The starting design was an antibody Fv modelled against a carrier domain-containing protein from Nocardiopsaceae.

Target: MPSQNHLPSREEVSAWLAERVARHARLRPQDVEADRPLTDYGLDSVSVFVLCGEFEDRHRVQVEPTSVWEHPTVRTLTDLLMESVAARDTLPSGTSGGDL

Starting design: VH: QVQLQQPGAELVKPGASVRLSCKASGYTFTNYDIYWVRQRPGQGLQSIGGIIQRIDLINFNERFKTKATLTVDKSSSIAYLQLNSLTSEDSAVYYCTRSGPGEPYTGFEYWGQGTLVTVSA VL: DIQMTQTTSSLSASLGDRVTISCRASQDISEYLNWYQQKPDGTVKLLIYYASNLQSGVSSRFSGSGSGTDYSLTIKNLEQEDIATYFCQQVYYSPDTFGGGTKLEIK

Numbering is sequential along each chain, and binder residues are labelled heavy-chain or light-chain. The structures are computed, and every effect on binding reflects a prediction model's judgement of the interface, not a measurement.

The Fv sat over the target's Arg26–Asp31 stretch. Heavy-chain Tyr35 hydrogen-bonded to target Arg28 and Asp31, while CDR-H2 reached target Arg36 and Tyr41. Light-chain CDR-L3 gathered around target Gln30, and light-chain tyrosines lay along the helix bearing target Ala15, Glu19 and Arg23.

The first step, light-chain Tyr92Val, was expected to reduce affinity. The tyrosine had packed against target Ala15, Glu19 and Pro29, whereas valine made only a backbone hydrogen bond to target Gln30. It was probably too short to cover the helix.

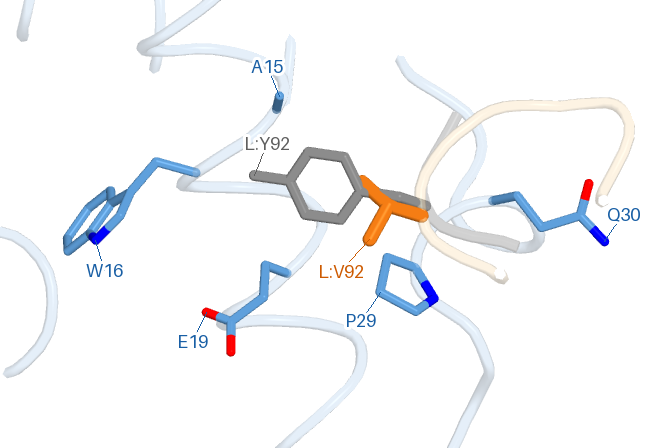
Light-chain Tyr92Val near target Ala15, Glu19, Pro29 and Gln30, with the old side chain gray, the new one orange and target residues blue. Throughout, dashed lines are the polar contacts of just the one model drawn; the discussion ignores those that don't recur across predictions.

With light-chain Tyr92Leu, predicted binding was reduced. Leucine kept the packing on target Glu19 and Pro29 but missed Ala15, suggesting that this patch suits the reach and flat face of a ring.

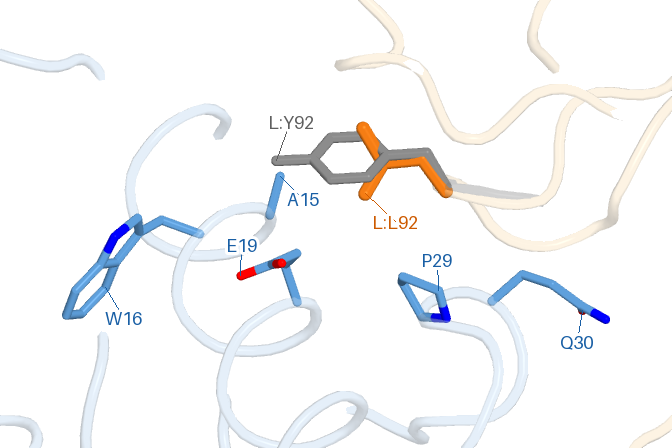
Light-chain Tyr92Leu near target Ala15, Glu19 and Pro29.

Heavy-chain Ile52Tyr/Gly102Leu/Pro104His was predicted to be damaging. The new tyrosine hydrogen-bonded to target Asp31 but gave up packing on Leu27, and heavy-chain Asn59 lost its own bond to that aspartate. The leucine packed on target Arg26, while the histidine found no steady partner. No single mutation could be blamed.

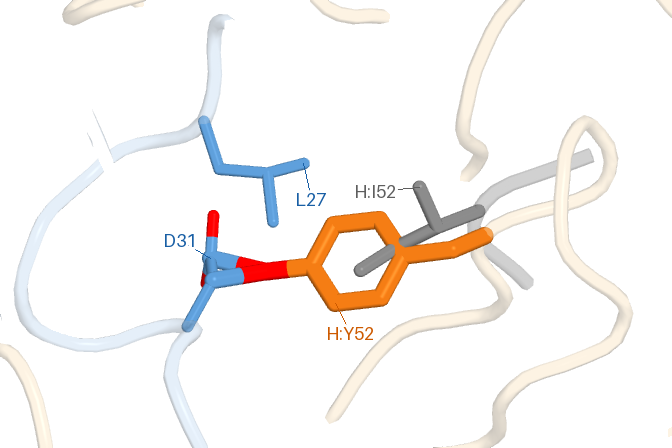
Heavy-chain Ile52Tyr beside target Leu27 and Asp31.

Heavy-chain Gly102Lys left predicted binding unchanged. Glycine had only grazed target Arg26 and lysine made no lasting contact, so little seemed at stake. The starting design remained the current lead.

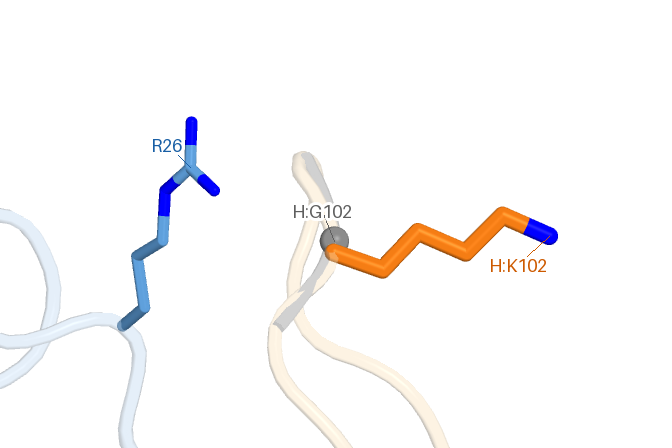
Heavy-chain Gly102Lys near target Arg26.

Light-chain Tyr32Glu was expected to reduce affinity sharply. The tyrosine had hydrogen-bonded to target Glu19 and Arg23 and packed on Glu19 and Pro29, but the variant could not be placed reliably. Swapping that ring for a negative charge beside a target glutamate plausibly cost packing and added repulsion.

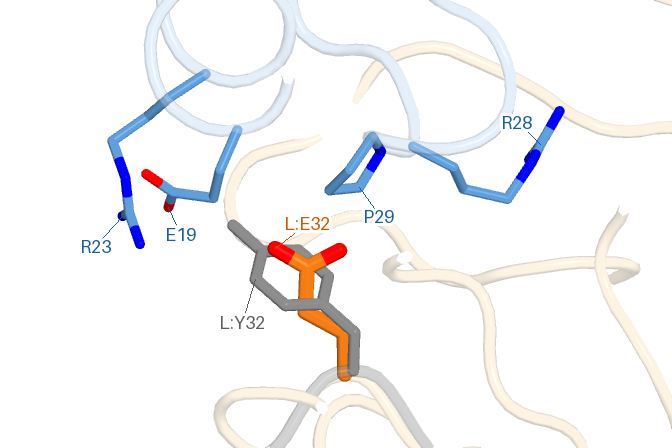
Light-chain Tyr32Glu laid onto the earlier pose, near target Glu19, Arg23 and Pro29.

Light-chain Asp96Leu was predicted to be severely damaging. The aspartate had rested against target Gln30, and with leucine no dependable binding mode emerged. A greasy side chain may be a poor neighbour for the glutamine's polar amide.

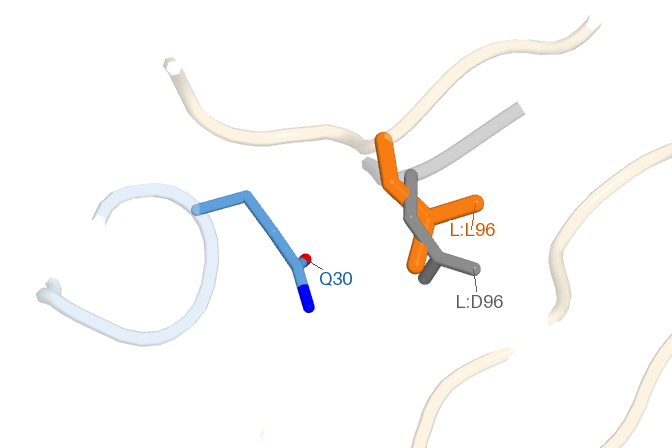
Light-chain Asp96Leu beside target Gln30.

Heavy-chain Pro101Ala was predicted to be tolerated, though it was not kept. Proline had merely brushed target Arg26, and alanine made no steady contact, so the ring apparently contributed little in this design.

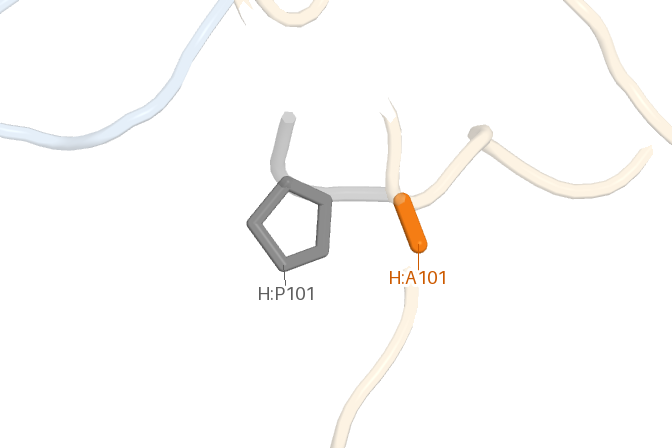
Heavy-chain Pro101Ala, with the old binder laid onto the new pose and no target residue close enough to draw.

For light-chain Tyr93Leu, predicted binding was reduced. Packing on target Ala15 gave way to a glancing contact with Gln30, and a new backbone bond from light-chain Tyr92 to that glutamine did not compensate. Covering the small, exposed alanine again seemed to matter.

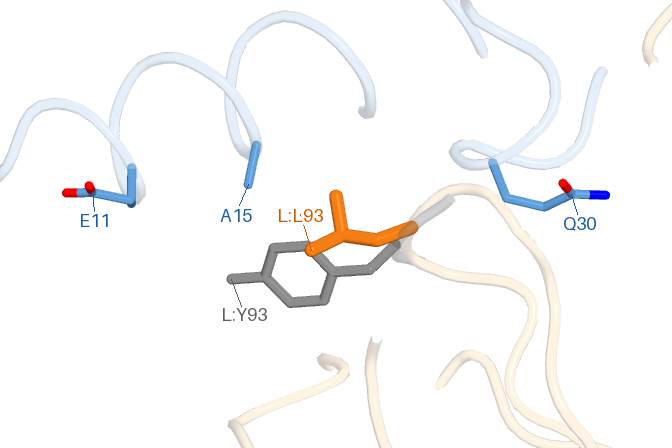
Light-chain Tyr93Leu near target Glu11, Ala15 and Gln30.

Heavy-chain Ser99Lys was expected to reduce affinity greatly. Serine had hydrogen-bonded to target Arg28, and the lysine variant yielded no trustworthy pose. A long, positive side chain would probably both crowd and repel the arginine.

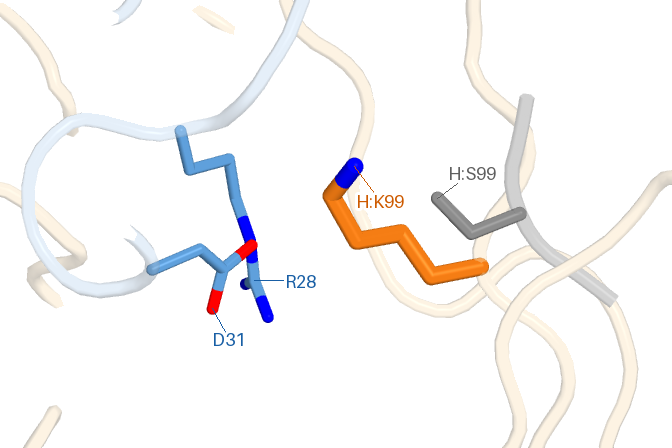
Heavy-chain Ser99Lys near target Arg28 and Asp31.

Light-chain Val91Tyr left predicted binding essentially unchanged. Tyrosine preserved the packing on target Arg28 and Gln30 and the backbone bond to Gln30, and it also touched Pro29. Extra contact brought no evident gain, perhaps because the important link here ran through the backbone. The current lead stayed as it was.

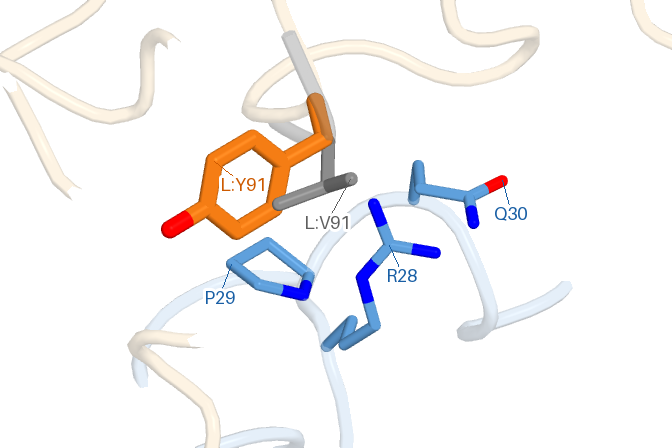
Light-chain Val91Tyr beside target Arg28, Pro29 and Gln30.

Heavy-chain Leu57Tyr was expected to enhance affinity and became the current lead. Leucine had packed on target Arg36 and Tyr41, whereas tyrosine lay against Asp31 and Glu33, a polar surface that may suit its hydroxyl-bearing ring. The wider interface shifted too. Heavy-chain Ile55 and light-chain Asp96 gained backbone hydrogen bonds with target Arg36 and Gln30 respectively, while some packing on target Leu27 and Arg28 disappeared.

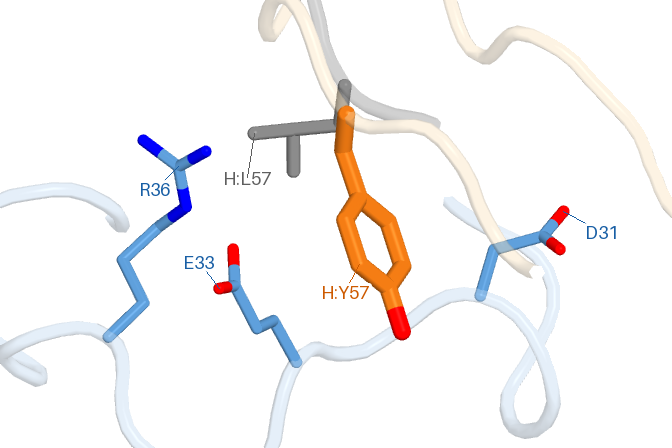
Heavy-chain Leu57Tyr near target Asp31, Glu33 and Arg36, with the old binder laid onto the new pose.

Heavy-chain Gly102Ser/Pro104Phe with light-chain Ser94Pro was predicted to be highly damaging. In the current lead, the glycine had skimmed target Arg26 and Leu27, the proline had packed on Arg23 and Arg26, and the serine on Gln30. No credible pose remained. Added bulk in CDR-H3 or a stiffened CDR-L3 could be responsible, but this step did not separate them.

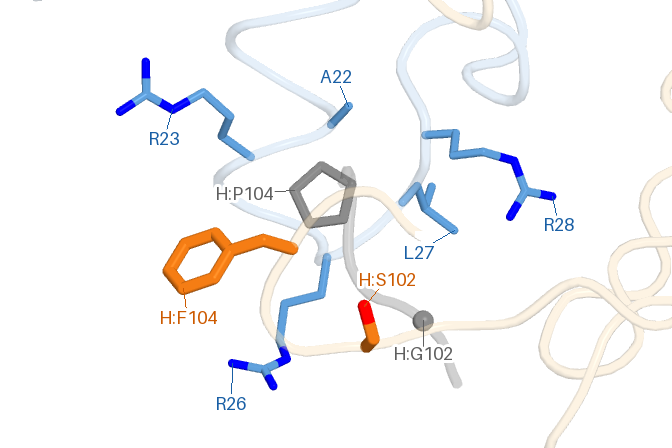
Heavy-chain Gly102Ser/Pro104Phe laid onto the earlier pose, near target Arg23, Arg26 and Leu27.

With heavy-chain Gly102Asp, predicted binding was unchanged, and the glycine was retained. Aspartate only grazed target Arg26, forming no salt bridge, while hydrogen bonds around target Gln30 were reshuffled. Since either charge was tolerated, this side chain probably mattered little to recognition.

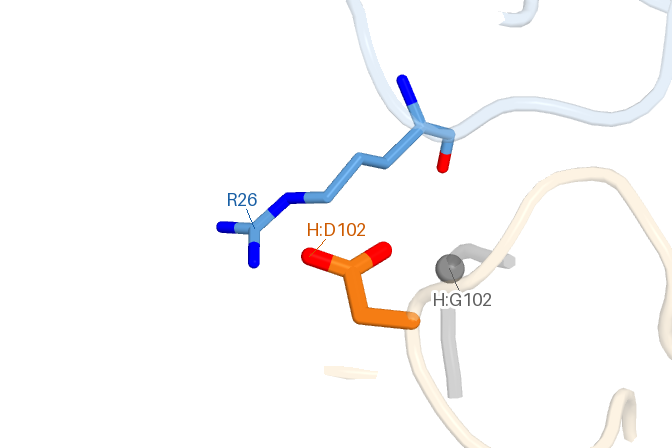
Heavy-chain Gly102Asp near target Arg26.

Heavy-chain Thr106Ser/Gly107Ser with light-chain Tyr32Met was expected to reduce affinity steeply. The threonine had hydrogen-bonded to target Arg28, the glycine had brushed it, and the tyrosine had engaged target Glu19 and Pro29. The variant's placement was uncertain. Losing the ring is a plausible cause, given the earlier glutamate result, although the serines may have contributed.

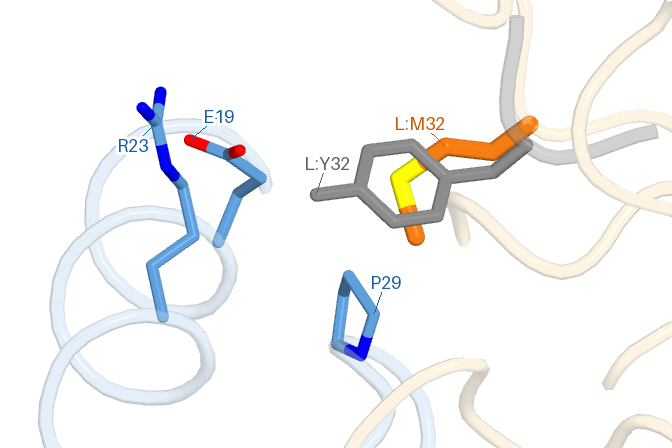
Light-chain Tyr32Met laid onto the earlier pose, near target Glu19, Arg23 and Pro29.

For heavy-chain Ile55Phe with light-chain Ser30Asn/Val91Thr, predicted binding was improved, and all three entered the current lead. Isoleucine had offered a backbone bond to target Arg36, while phenylalanine packed on Ala25, Leu27 and Tyr41, a hydrophobic patch suited to a ring. Heavy-chain Tyr57 gained hydrogen bonds to target Tyr41 and the Asp31 backbone. The threonine kept the backbone bond to target Gln30 but lost packing on Arg28, and light-chain position 30 had no steady contact before or after. Phenylalanine is a tempting explanation, but it was never tested alone.

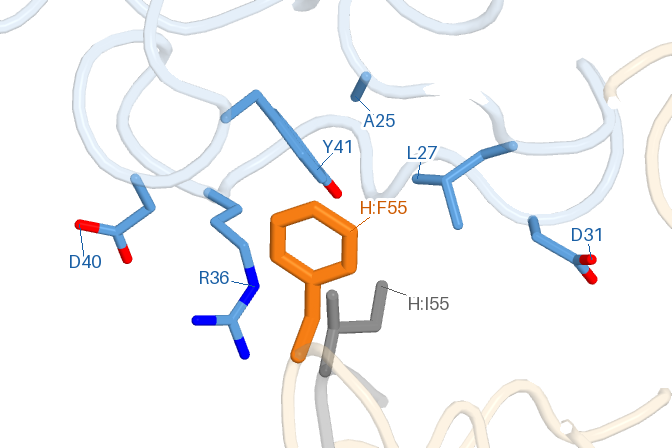
Heavy-chain Ile55Phe among target Ala25, Leu27, Arg36 and Tyr41.

Heavy-chain Pro104Ser was predicted to be advantageous and was carried forward. Proline had lightly touched target Ala22, Arg23 and Leu27–Pro29, and serine held no steady contact, so direct contacts did not explain the gain. A more flexible loop may have let the Fv settle differently. Heavy-chain Phe55 gained contact with target Arg36 while leaving Ala25, heavy-chain Ser99 packed on target Arg28, and an unfavourable approach between heavy-chain Asp33 and target Asp31 vanished.

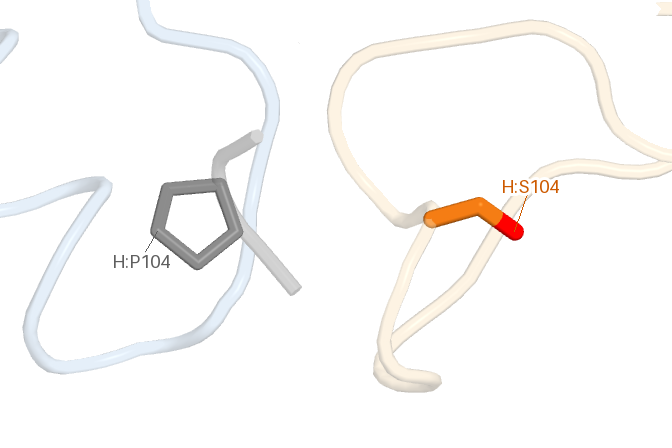
Heavy-chain Pro104Ser, with the old binder laid onto the new pose and no target residue close enough to draw.

Heavy-chain Pro101Glu/Glu103Asp with light-chain Tyr92Lys was expected to reduce affinity substantially. The proline's packing and backbone bond with target Arg26 were lost, while heavy-chain position 103 still only grazed that arginine. Lysine kept the backbone bond to target Gln30 but none of the tyrosine's packing on Ala15, Glu19 and Pro29. Target Arg28 also lost its salt bridge to heavy-chain Asp33 and its hydrogen bond to heavy-chain Ser99. The damage may have had several sources.

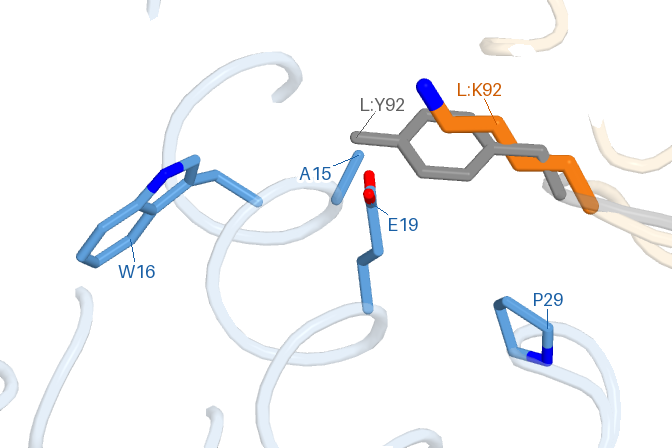
Light-chain Tyr92Lys near target Ala15, Glu19 and Pro29.

Heavy-chain Tyr57Leu with light-chain Thr91Phe/Tyr92Met was predicted to be very damaging. Leucine touched target Glu33 but no longer Asp31. Phenylalanine packed on target Arg28 and Pro29, methionine only on Pro29, and both positions lost their backbone bonds to target Gln30. Target Arg28 traded its salt bridge from heavy-chain Asp33 to light-chain Asp96. Because a ring at light-chain position 91 had been tolerated earlier, the removed tyrosines are the likelier culprits, though neither was isolated here.

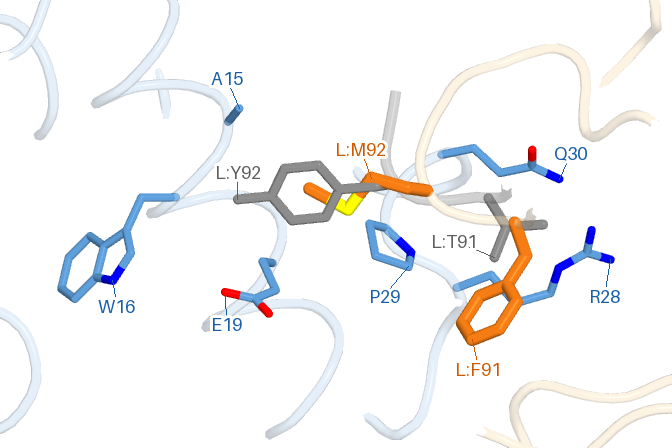
Light-chain Thr91Phe/Tyr92Met near target Ala15, Glu19, Arg28, Pro29 and Gln30.

The best design overall carried heavy-chain Ile55Phe/Leu57Tyr/Pro104Ser and light-chain Ser30Asn/Val91Thr. Its interface was modelled with confidence, and its predicted binding was far better than that of the start.

Final design: VH: QVQLQQPGAELVKPGASVRLSCKASGYTFTNYDIYWVRQRPGQGLQSIGGIIQRFDYINFNERFKTKATLTVDKSSSIAYLQLNSLTSEDSAVYYCTRSGPGESYTGFEYWGQGTLVTVSA VL: DIQMTQTTSSLSASLGDRVTISCRASQDINEYLNWYQQKPDGTVKLLIYYASNLQSGVSSRFSGSGSGTDYSLTIKNLEQEDIATYFCQQTYYSPDTFGGGTKLEIK

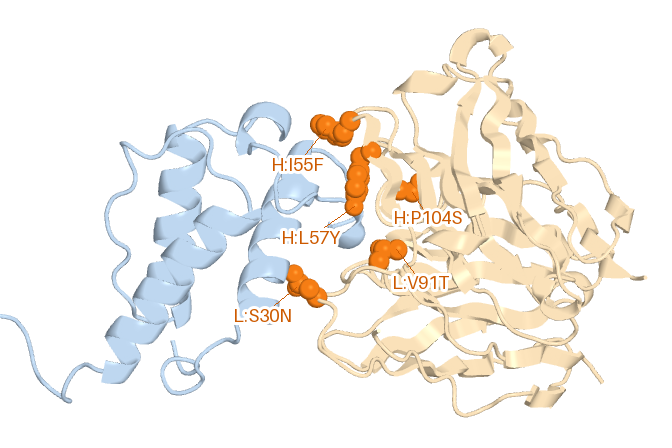
The final complex, with the target pale blue, the binder pale orange and side chains that differ from the start as orange spheres.

For this target, the predictions favor a polar grip on its Arg28, Gln30 and Asp31, flanked by aromatic rings. Target Arg28 suits small hydrogen-bonding or acidic partners, such as heavy-chain Ser99 and Asp33. Target Gln30 suits light-chain Asp96 and the backbone of light-chain positions 91 and 92, while heavy-chain Tyr35 and Asn59 bond to both it and target Asp31. Tyrosines are favored at light-chain positions 32, 92 and 93, over target Ala15, Glu19 and Pro29, and at heavy-chain position 57, against target Asp31 and Glu33. Heavy-chain Phe55 fits target Leu27 and Tyr41, though its separate contribution is unknown. In CDR-H3, serine is preferred to proline at position 104, and position 102 accepts either charge.

The predictions argue against replacing those tyrosines with aliphatic or charged side chains, placing a lysine beside target Arg28, or putting a hydrophobic residue in place of light-chain Asp96.